Antibody variants against Stress responsive protein

The starting design is an antibody Fv that sits across a mostly helical face of Stress responsive protein. Structures and changes in binding are all computed here, and none has been measured. Numbering runs sequentially along each chain, following no antibody scheme.

Target: MIKHIVFFKLEDNSEANKKFIQDKIMSMKGKIEYLKHIEVGINFSPEERAFDLALITDFESKEDLAAYAINPIHVEIVNYLKSVNTLTKVVDYEY

Starting design: VH: QITLKESGPTLVKPTQTLTLTCTVSGFSLTSEYVHWIRQPPGKALEWLGVIYNDDYKYYNAAFMSRLTITKDNSKNQVVLTMNNMDPVDTATYYCARFYWQIMSFDYWGQGTLVTVSS VL: DIQMTQSPSSLSASVGDRVTITCKASQDIFNYLAWYQQKPGKAPKLLIYDASTRATGVPDRFSGSGYGTDFTFTISSLQPEDIATYFCQQNDTLKLTFGQGTKLEIK

Here is the predicted structure of the unmutated complex.
């Protein structure tokens, strides 16, 4: 199994906007057959180093993760997120 | 079955406060969120606002000085309060569910016409 | 605020005609656009979301296209029951905003 984790820092980090963006990312759920798990968390920590949102996804293989990277539904979400993010960090690992 | 229904007064005098209640069934207000939208006669729809919880609300800036949205998850109710009503506020008021899977309003109440006149 | 501008404001067409309505956003909204049908005296009904995806139970004659700022809604073969006003709506950002609507009548 592959875990793909992404942290986002947002230009507008109001709670209403975080919820709206969370819902937008979660809208991929059930639309990409090899995306086995999707979860978006909203940060509650007030620390300066904290990110605003966490995306957590599961795939069965590295091949499926590569297919996800170019999937049109995911690509549209990435394009949107580039317009609202100030910083993005990624961790991918096997488990 | 998912339903939304607006209830409240249909006639309000200028300067009075309007209170409308949206009663929902078939979904939870903790997972799906209800927005208020109005439509003046013969005019475009105007988005009024949304409540996620008491601390997380978003109102259209044009109305925010006199608009309050509250909800009671256990009663399946979302309440719109609008102070200082004016004849230009005459409209059909809708509550609608914004569904995260499609990011769109998939269910609407039938609407209630509120007339503001002396 | 994102402004949504529809064209035309009204139109008349015959049964069987192809009908096209356009919607323009004041900024890039990607594909975050919905189309609604509102029949006289009734609440809006969702037809299209994500610019081009038909909602469940919506007939194939209704379609949408576009990306960015320019969007098109099409009825491929107009039916008598399609008399309505049609609205676009952006869901790119809060505040959510609607087009002014297009009244469709049958000659």
């Amino acid at each position: 199994m592959i875990k793909h984790i992404v942290f986002f820092k947002l230009e507008d980090n109001s709670e209403a906007n975080k919820k709206f963006i969370q819902d937008k990312i979660m809208s991929m759920k059930g639309k990409i057959e090899y995306l086995k798990h999707i979860e978006v968390g909203i940060n509650f920590s007030p620390e300066e180093r904290a990110f605003d949102l966490a995306l957590i996804t599961d795939f069965e293989s590295k091949e499926d993760l590569a297919a996800y990277a170019i999937n049109p539904i995911h690509v549209e979400i990435v394009n949107y997120l580039k317009s609202v993010n100030t910083l993005t960090k990624v961790v991918d690992y096997e488990y | 079955q998912i339903t939304l229904k607006e209830s409240g007064p249909t006639l309000v005098k200028p300067t009075q406060t309007l209170t409308l209640t949206c009663t929902v069934s078939g979904f939870s207000l903790t997972s799906e969120y209800v927005h208020w939208i109005r439509q003046p006669p013969g005019k475009a729809l105007e988005w009024l606002g949304v409540i996620y919880n008491d601390d997380y609300k978003y109102y259209n800036a044009a109305f925010m000085s006199r608009l309050t949205i509250t909800k009671d998850n256990s009663k399946n109710q979302v309440v719109l309060t609008m102070n200082n009503m004016d004849p230009v506020d005459t409209a059909t008021y809708y509550c609608a569910r914004f569904y995260w899977q499609i990011m769109s309003f998939d269910y609407w109440g039938q609407g209630t016409l509120v007339t503001v006149s002396s | 605020d994102i402004q949504m501008t529809q064209s035309p404001s009204s139109l008349s067409a015959s049964v069987g005609d192809r009908v096209t309505i356009t919607c323009k956003a004041s900024q890039d909204i990607f594909n975050y656009l919905a189309w609604y049908q509102q029949k006289p005296g009734k609440a809006p009904k969702l037809l299209i979301y994500d610019a081009s995806t038909r909602a469940t139970g919506v007939p194939d004659r209704f379609s949408g296209s576009g990306y960015g700022t320019d969007f098109t809604f099409t009825i491929s073969s107009l039916q008598p029951e399609d008399i309505a006003t049609y609205f676009c709506q952006q869901n790119d950002t809060l505040k959510l905003t609607f087009g002014q609507g297009t009244k469709l009548e049958i000659k």

Heavy-chain Phe98 and Met103 and light-chain Leu94 and Leu96 gather around target Phe20. Heavy-chain tyrosines cover target Glu15, Ala16 and Lys19, while heavy-chain Trp100 and Gln101 reach the stretch from target Asp23 to Lys31. The light chain also meets target Lys24 and the helix bearing Glu76 and Tyr80. Each variant is made from, and compared with, the best design so far, called the incumbent.

Light-chain L96Y is expected to reduce affinity sharply. Leu96, in CDR-L3, rests against target Phe20, and with tyrosine there the complex cannot be modelled reliably. A larger, polar-tipped ring may not fit.

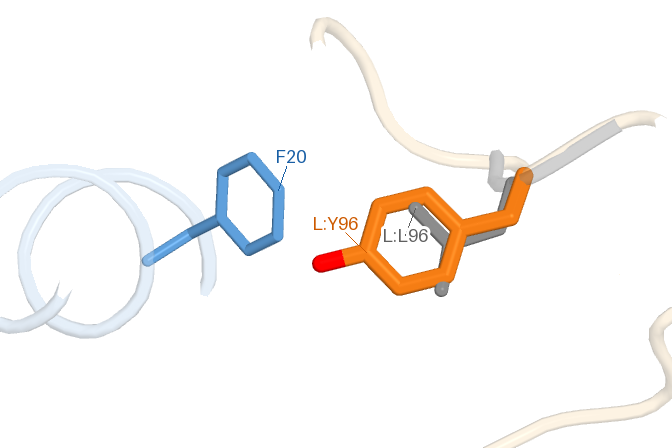
Light-chain L96Y is overlaid on the incumbent's pose near target Phe20, with the old side chain gray, the new one orange and target residues blue. Only one of the repeated predictions is pictured each time, with dashes for its possible hydrogen bonds; the discussion ignores those that don't recur across predictions.

Heavy-chain Y52A is predicted to be very harmful. This CDR-H2 tyrosine lies against target Ala16 and Lys19, a surface alanine is probably too short to cover. No dependable arrangement emerges for the variant.

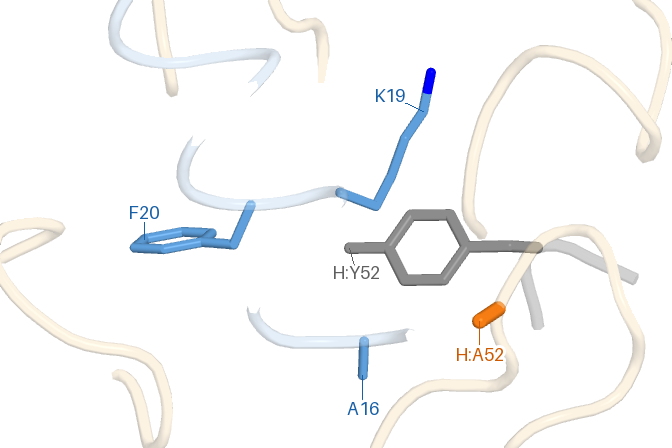
Heavy-chain Y52A is shown with target Ala16, Lys19 and Phe20.

With light-chain D92W, the design is far inferior by the score. Asp92, in CDR-L3, hydrogen-bonds to target Lys24 through its backbone, which tryptophan could also do. The rigid indole may be hard to accommodate, though the variant's placement is too uncertain to tell.

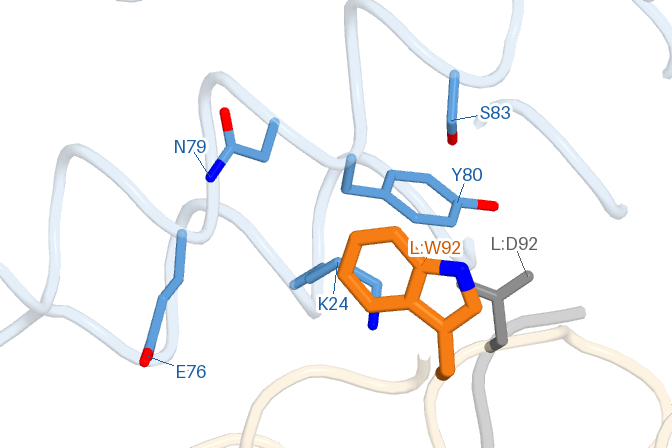
Light-chain D92W is shown with target Lys24, Glu76, Asn79, Tyr80 and Ser83.

Light-chain Y32R is expected to hurt badly. Tyr32, in CDR-L1, leans on target Lys24 and Tyr80, and the variant finds no convincing position. Trading a ring for a positive charge beside a lysine is a plausible cost in this setting.

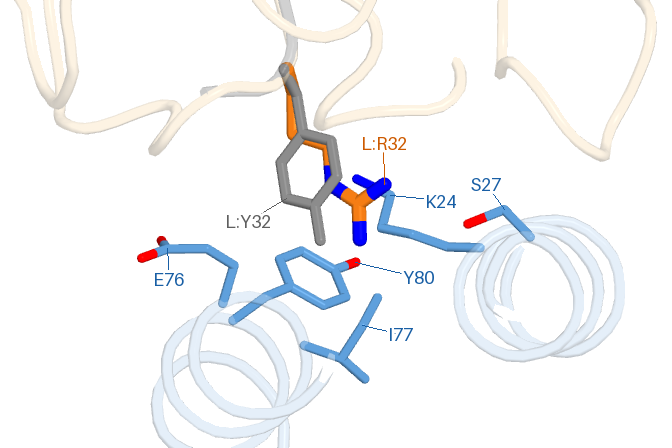
Light-chain Y32R is overlaid on the incumbent's pose near target Lys24, Glu76 and Tyr80.

Heavy-chain Y56T + light-chain Y32R comes out about level by the score, so the start remains the incumbent. Arg32 sits near the like charge of target Lys24, but touches target Tyr80 and hydrogen-bonds to the backbone of target Glu76. Thr56, in CDR-H2, retains contact with target Glu15 and adds target Lys19, which also gains a salt bridge to heavy-chain Asp54. Since Y32R alone fares so poorly, Y56T appears to compensate from across the interface.

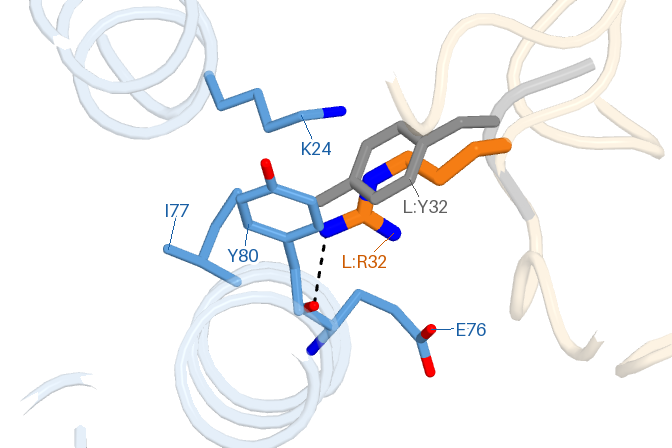
Light-chain Y32R is shown with target Lys24, Glu76, Ile77 and Tyr80.

Light-chain Y32F + D92R is expected to enhance affinity, and both edits are carried forward. Phe32 preserves the ring's packing against target Lys24 and Tyr80. Arg92 gives up the backbone bond to target Lys24, lies along target Tyr80, bonds to it through its own backbone, and hydrogen-bonds to target Ser83. Light-chain Asn91 meanwhile adds a bond to target Lys24. Arginine's reach seems useful, but neither edit can be credited separately.

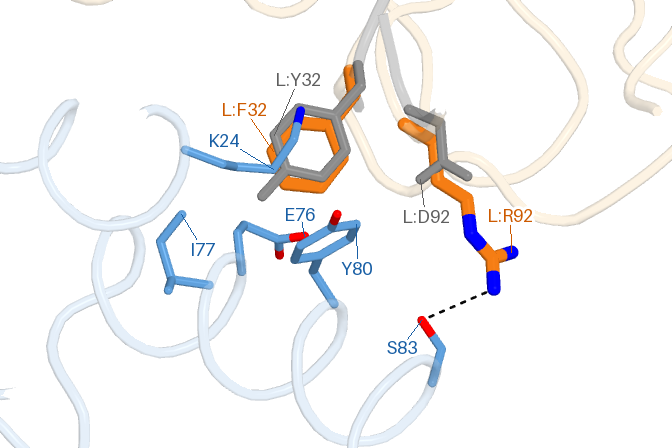
Light-chain Y32F + D92R is shown with target Lys24, Glu76, Tyr80 and Ser83.

Heavy-chain M103V + light-chain F32I is far inferior by the score. Met103, in CDR-H3, spans target Phe20, Asp23 and Lys24, and Phe32 covers target Lys24 and Tyr80. Shorter, beta-branched side chains may leave gaps, but there is no trustworthy model of this complex, and either edit could be responsible.

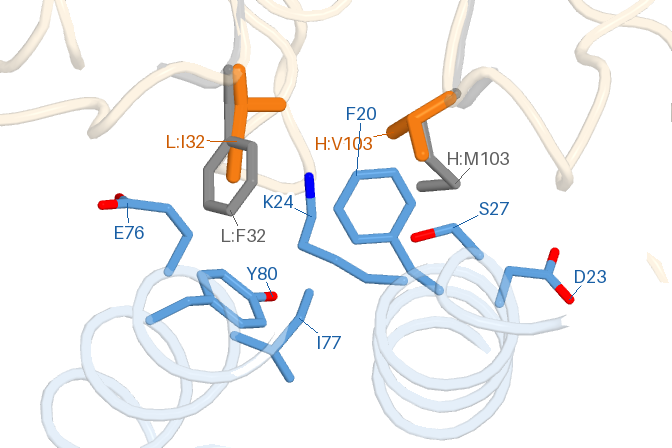
Heavy-chain M103V + light-chain F32I is overlaid on the incumbent's pose near target Phe20, Asp23, Lys24 and Tyr80.

Light-chain L94W is predicted to be harmless but no improvement, and is not kept. Leucine at this CDR-L3 position touches target Phe20, and tryptophan extends to target Ala16 and Asn17 as well. Losses elsewhere may cancel that gain: heavy-chain Tyr52 leaves target Ala16, and light-chain Asp50 loses its salt bridge to target Lys31.

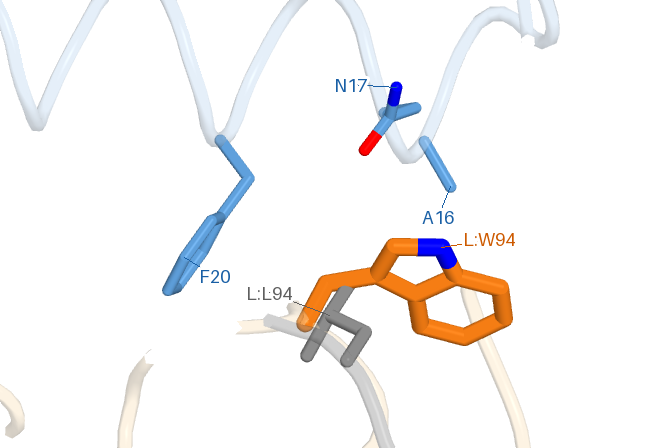
Light-chain L94W is shown with target Ala16, Asn17 and Phe20.

Heavy-chain Y58G is expected to help, and joins the incumbent. The CDR-H2 tyrosine presses on target Ala16, whereas glycine only grazes it. The contacts do not explain the gain; relief of crowding or a freer loop is possible.

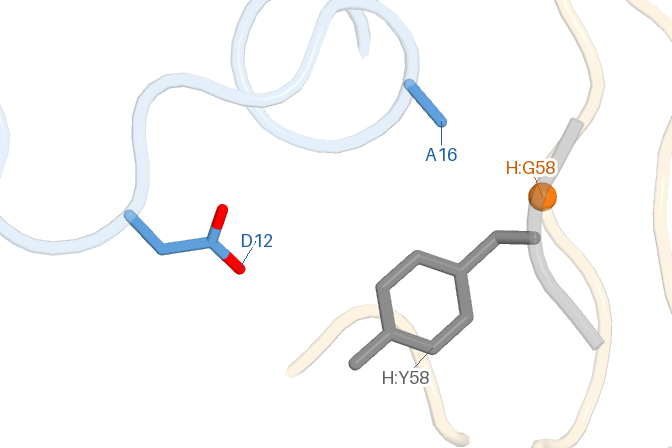
Heavy-chain Y58G is shown with target Asp12 and Ala16.

Light-chain N91Y + L96V is expected to reduce affinity. Tyr91 keeps the backbone bond to target Lys24 but lacks asparagine's side-chain bond, and the shorter Val96 falls away from target Phe20. Heavy-chain Phe98 also loses that ring, and heavy-chain Gln101 loses a bond to the backbone of target Lys29. Either CDR-L3 edit could account for the setback.

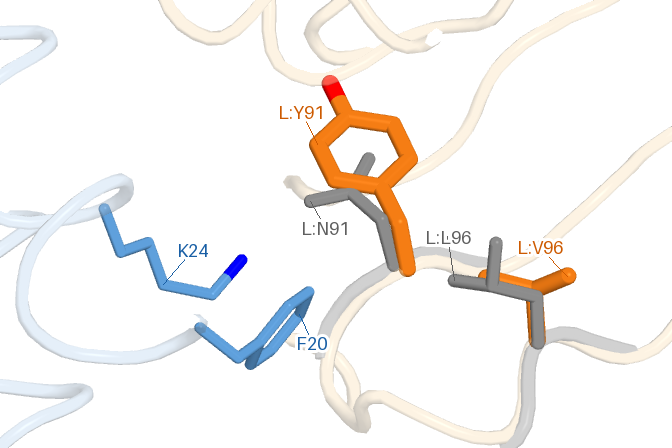
Light-chain N91Y + L96V is shown with target Phe20 and Lys24.

The light-chain N31S variant is superior by the score and becomes the incumbent. Asn31 hardly meets target Glu76, while serine hydrogen-bonds to it through both backbone and side chain. Light-chain Phe30 and Phe32 close in on that glutamate as light-chain Tyr67, in the framework, lets go. A small hydroxyl donor seems to let CDR-L1 settle around the carboxylate.

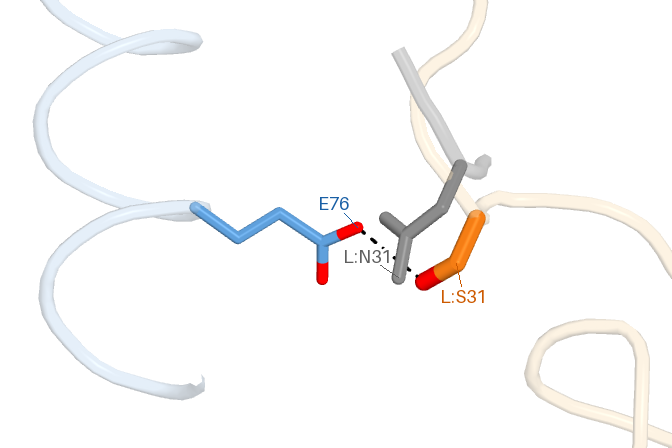
Light-chain N31S is shown with target Glu76.

Heavy-chain Y52F is predicted to be very harmful. The ring still covers target Ala16 and Lys19, although heavy-chain Gln101 loses its bond to the backbone of target Lys29. Taken with Y52A, this suggests the hydroxyl matters, but the contacts do not explain so large an effect.

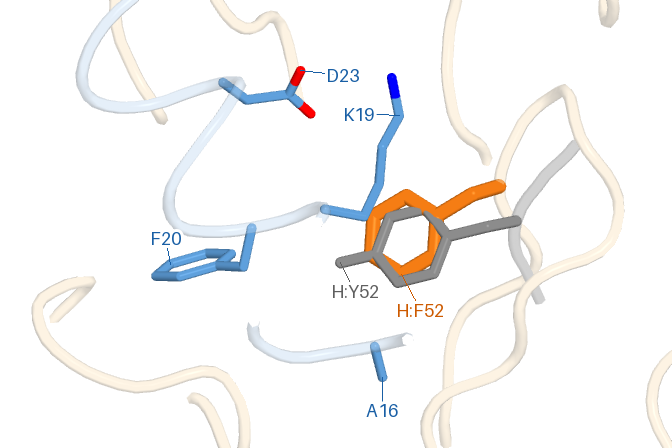
Heavy-chain Y52F is shown with target Ala16, Lys19, Phe20 and Asp23.

Light-chain F32Q is expected to hurt. Glutamine still reaches target Lys24 and Tyr80, but target Glu76 separates from light-chain residues 30 to 32 and returns to light-chain Tyr67. The ring probably supports the loop shape that lets light-chain Ser31 make its bonds.

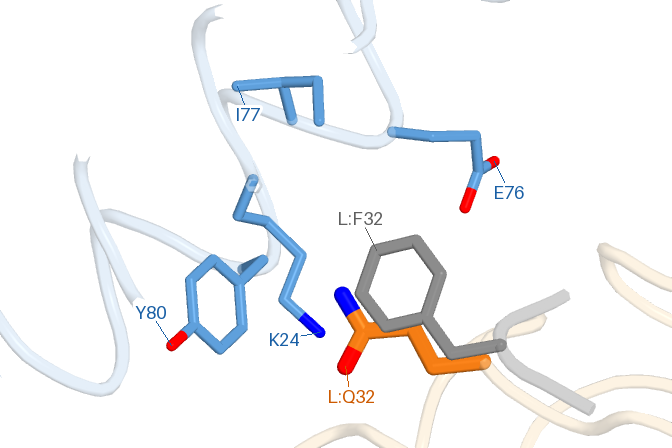
Light-chain F32Q is shown with target Lys24, Glu76, Ile77 and Tyr80.

For heavy-chain G58L + light-chain F32R, affinity is expected to be greatly reduced. Leucine restores bulk near target Ala16, and arginine replaces the ring against target Lys24, Glu76 and Tyr80. Crowding or charge repulsion could contribute, but the variant cannot be placed with confidence and the effects cannot be separated.

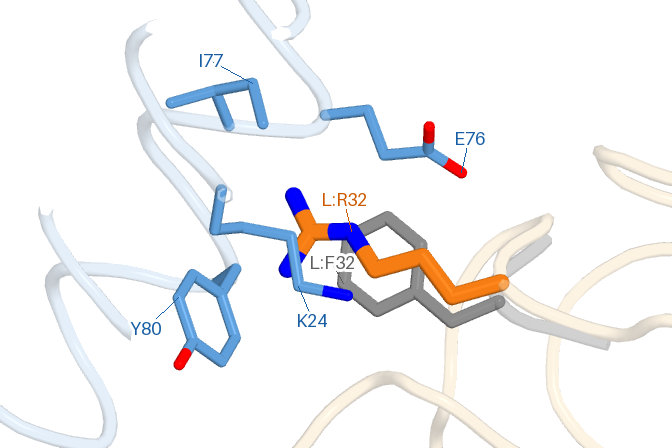
Light-chain F32R is overlaid on the incumbent's pose near target Lys24, Glu76, Ile77 and Tyr80.

Heavy-chain F98S is predicted to be roughly neutral, and the incumbent stands. Serine gives up this CDR-H3 position's contact with target Phe20, and heavy-chain Trp100 and Gln101 lose target Ser27 and Lys31, respectively. New hydrogen bonds may compensate, from heavy-chain Tyr33 to target Asp23 and from heavy-chain Tyr52 to the backbone of target Ala16.

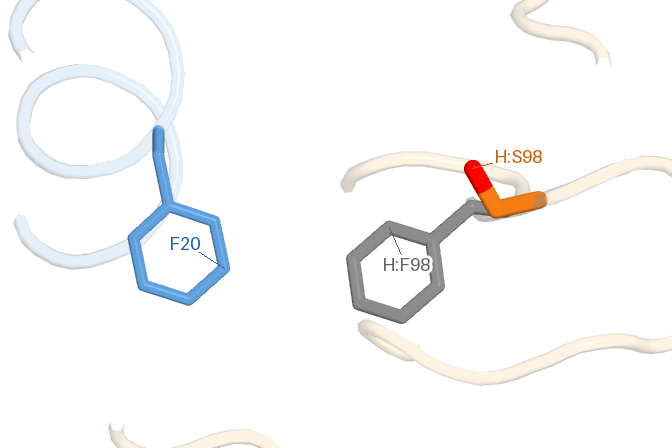
Heavy-chain F98S is shown with target Phe20.

Heavy-chain F98T is expected to leave affinity about unchanged, and is not adopted. Threonine likewise loses target Phe20, and heavy-chain Trp100 and Gln101 shed contacts while heavy-chain Tyr33 bonds to target Asp23. Both small replacements appear to trade packing for hydrogen bonding at little net cost.

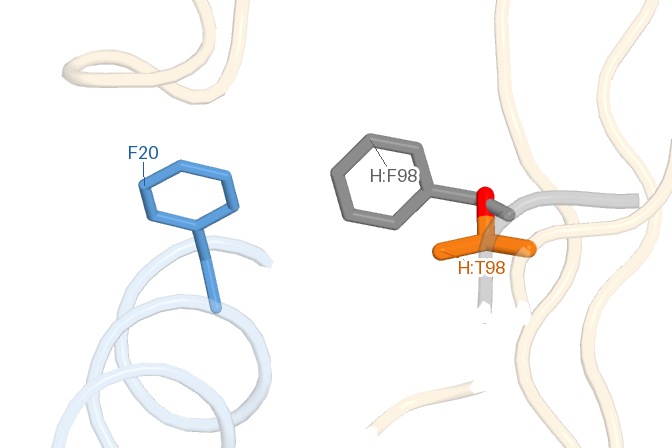
Heavy-chain F98T is shown with target Phe20.

The best design overall carries heavy-chain Y58G and light-chain N31S + Y32F + D92R. It is far superior to the start by the score, and its interface is modelled with confidence.

Final design: VH: QITLKESGPTLVKPTQTLTLTCTVSGFSLTSEYVHWIRQPPGKALEWLGVIYNDDYKGYNAAFMSRLTITKDNSKNQVVLTMNNMDPVDTATYYCARFYWQIMSFDYWGQGTLVTVSS VL: DIQMTQSPSSLSASVGDRVTITCKASQDIFSFLAWYQQKPGKAPKLLIYDASTRATGVPDRFSGSGYGTDFTFTISSLQPEDIATYFCQQNRTLKLTFGQGTKLEIK

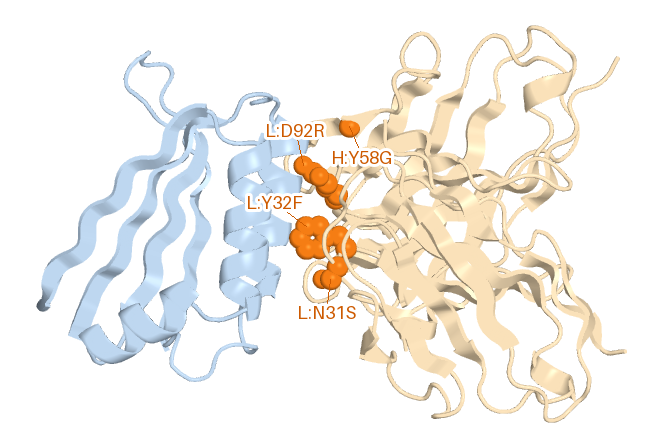
The whole final complex is shown with the target pale blue, the binder pale orange and the side chains that differ from the start as orange spheres.

The predictions favor a binder with nonpolar packing around target Phe20 and well-placed hydrogen bonds nearby. Heavy-chain Met103 and light-chain Leu94 supply packing, with tryptophan tolerated at the latter, and heavy-chain Phe98 can give way to serine or threonine. Heavy-chain Trp100 and Gln101 hold the stretch from target Asp23 to Lys31, though no variant tests them. Near target Ala16 and Lys19, the preference is for tyrosine at heavy-chain 52 and glycine over tyrosine at heavy-chain 58.

On the light chain, the favored set is Ser31 bonding to target Glu76, Phe30 and Phe32 against target Glu76 and Tyr80, Asn91 bonding to target Lys24, and Arg92 reaching target Tyr80 and Ser83. The predictions argue against alanine or phenylalanine at heavy-chain 52, tyrosine at light-chain 96, tryptophan at light-chain 92, and glutamine or arginine at light-chain 32, where arginine breaks even only alongside heavy-chain Y56T.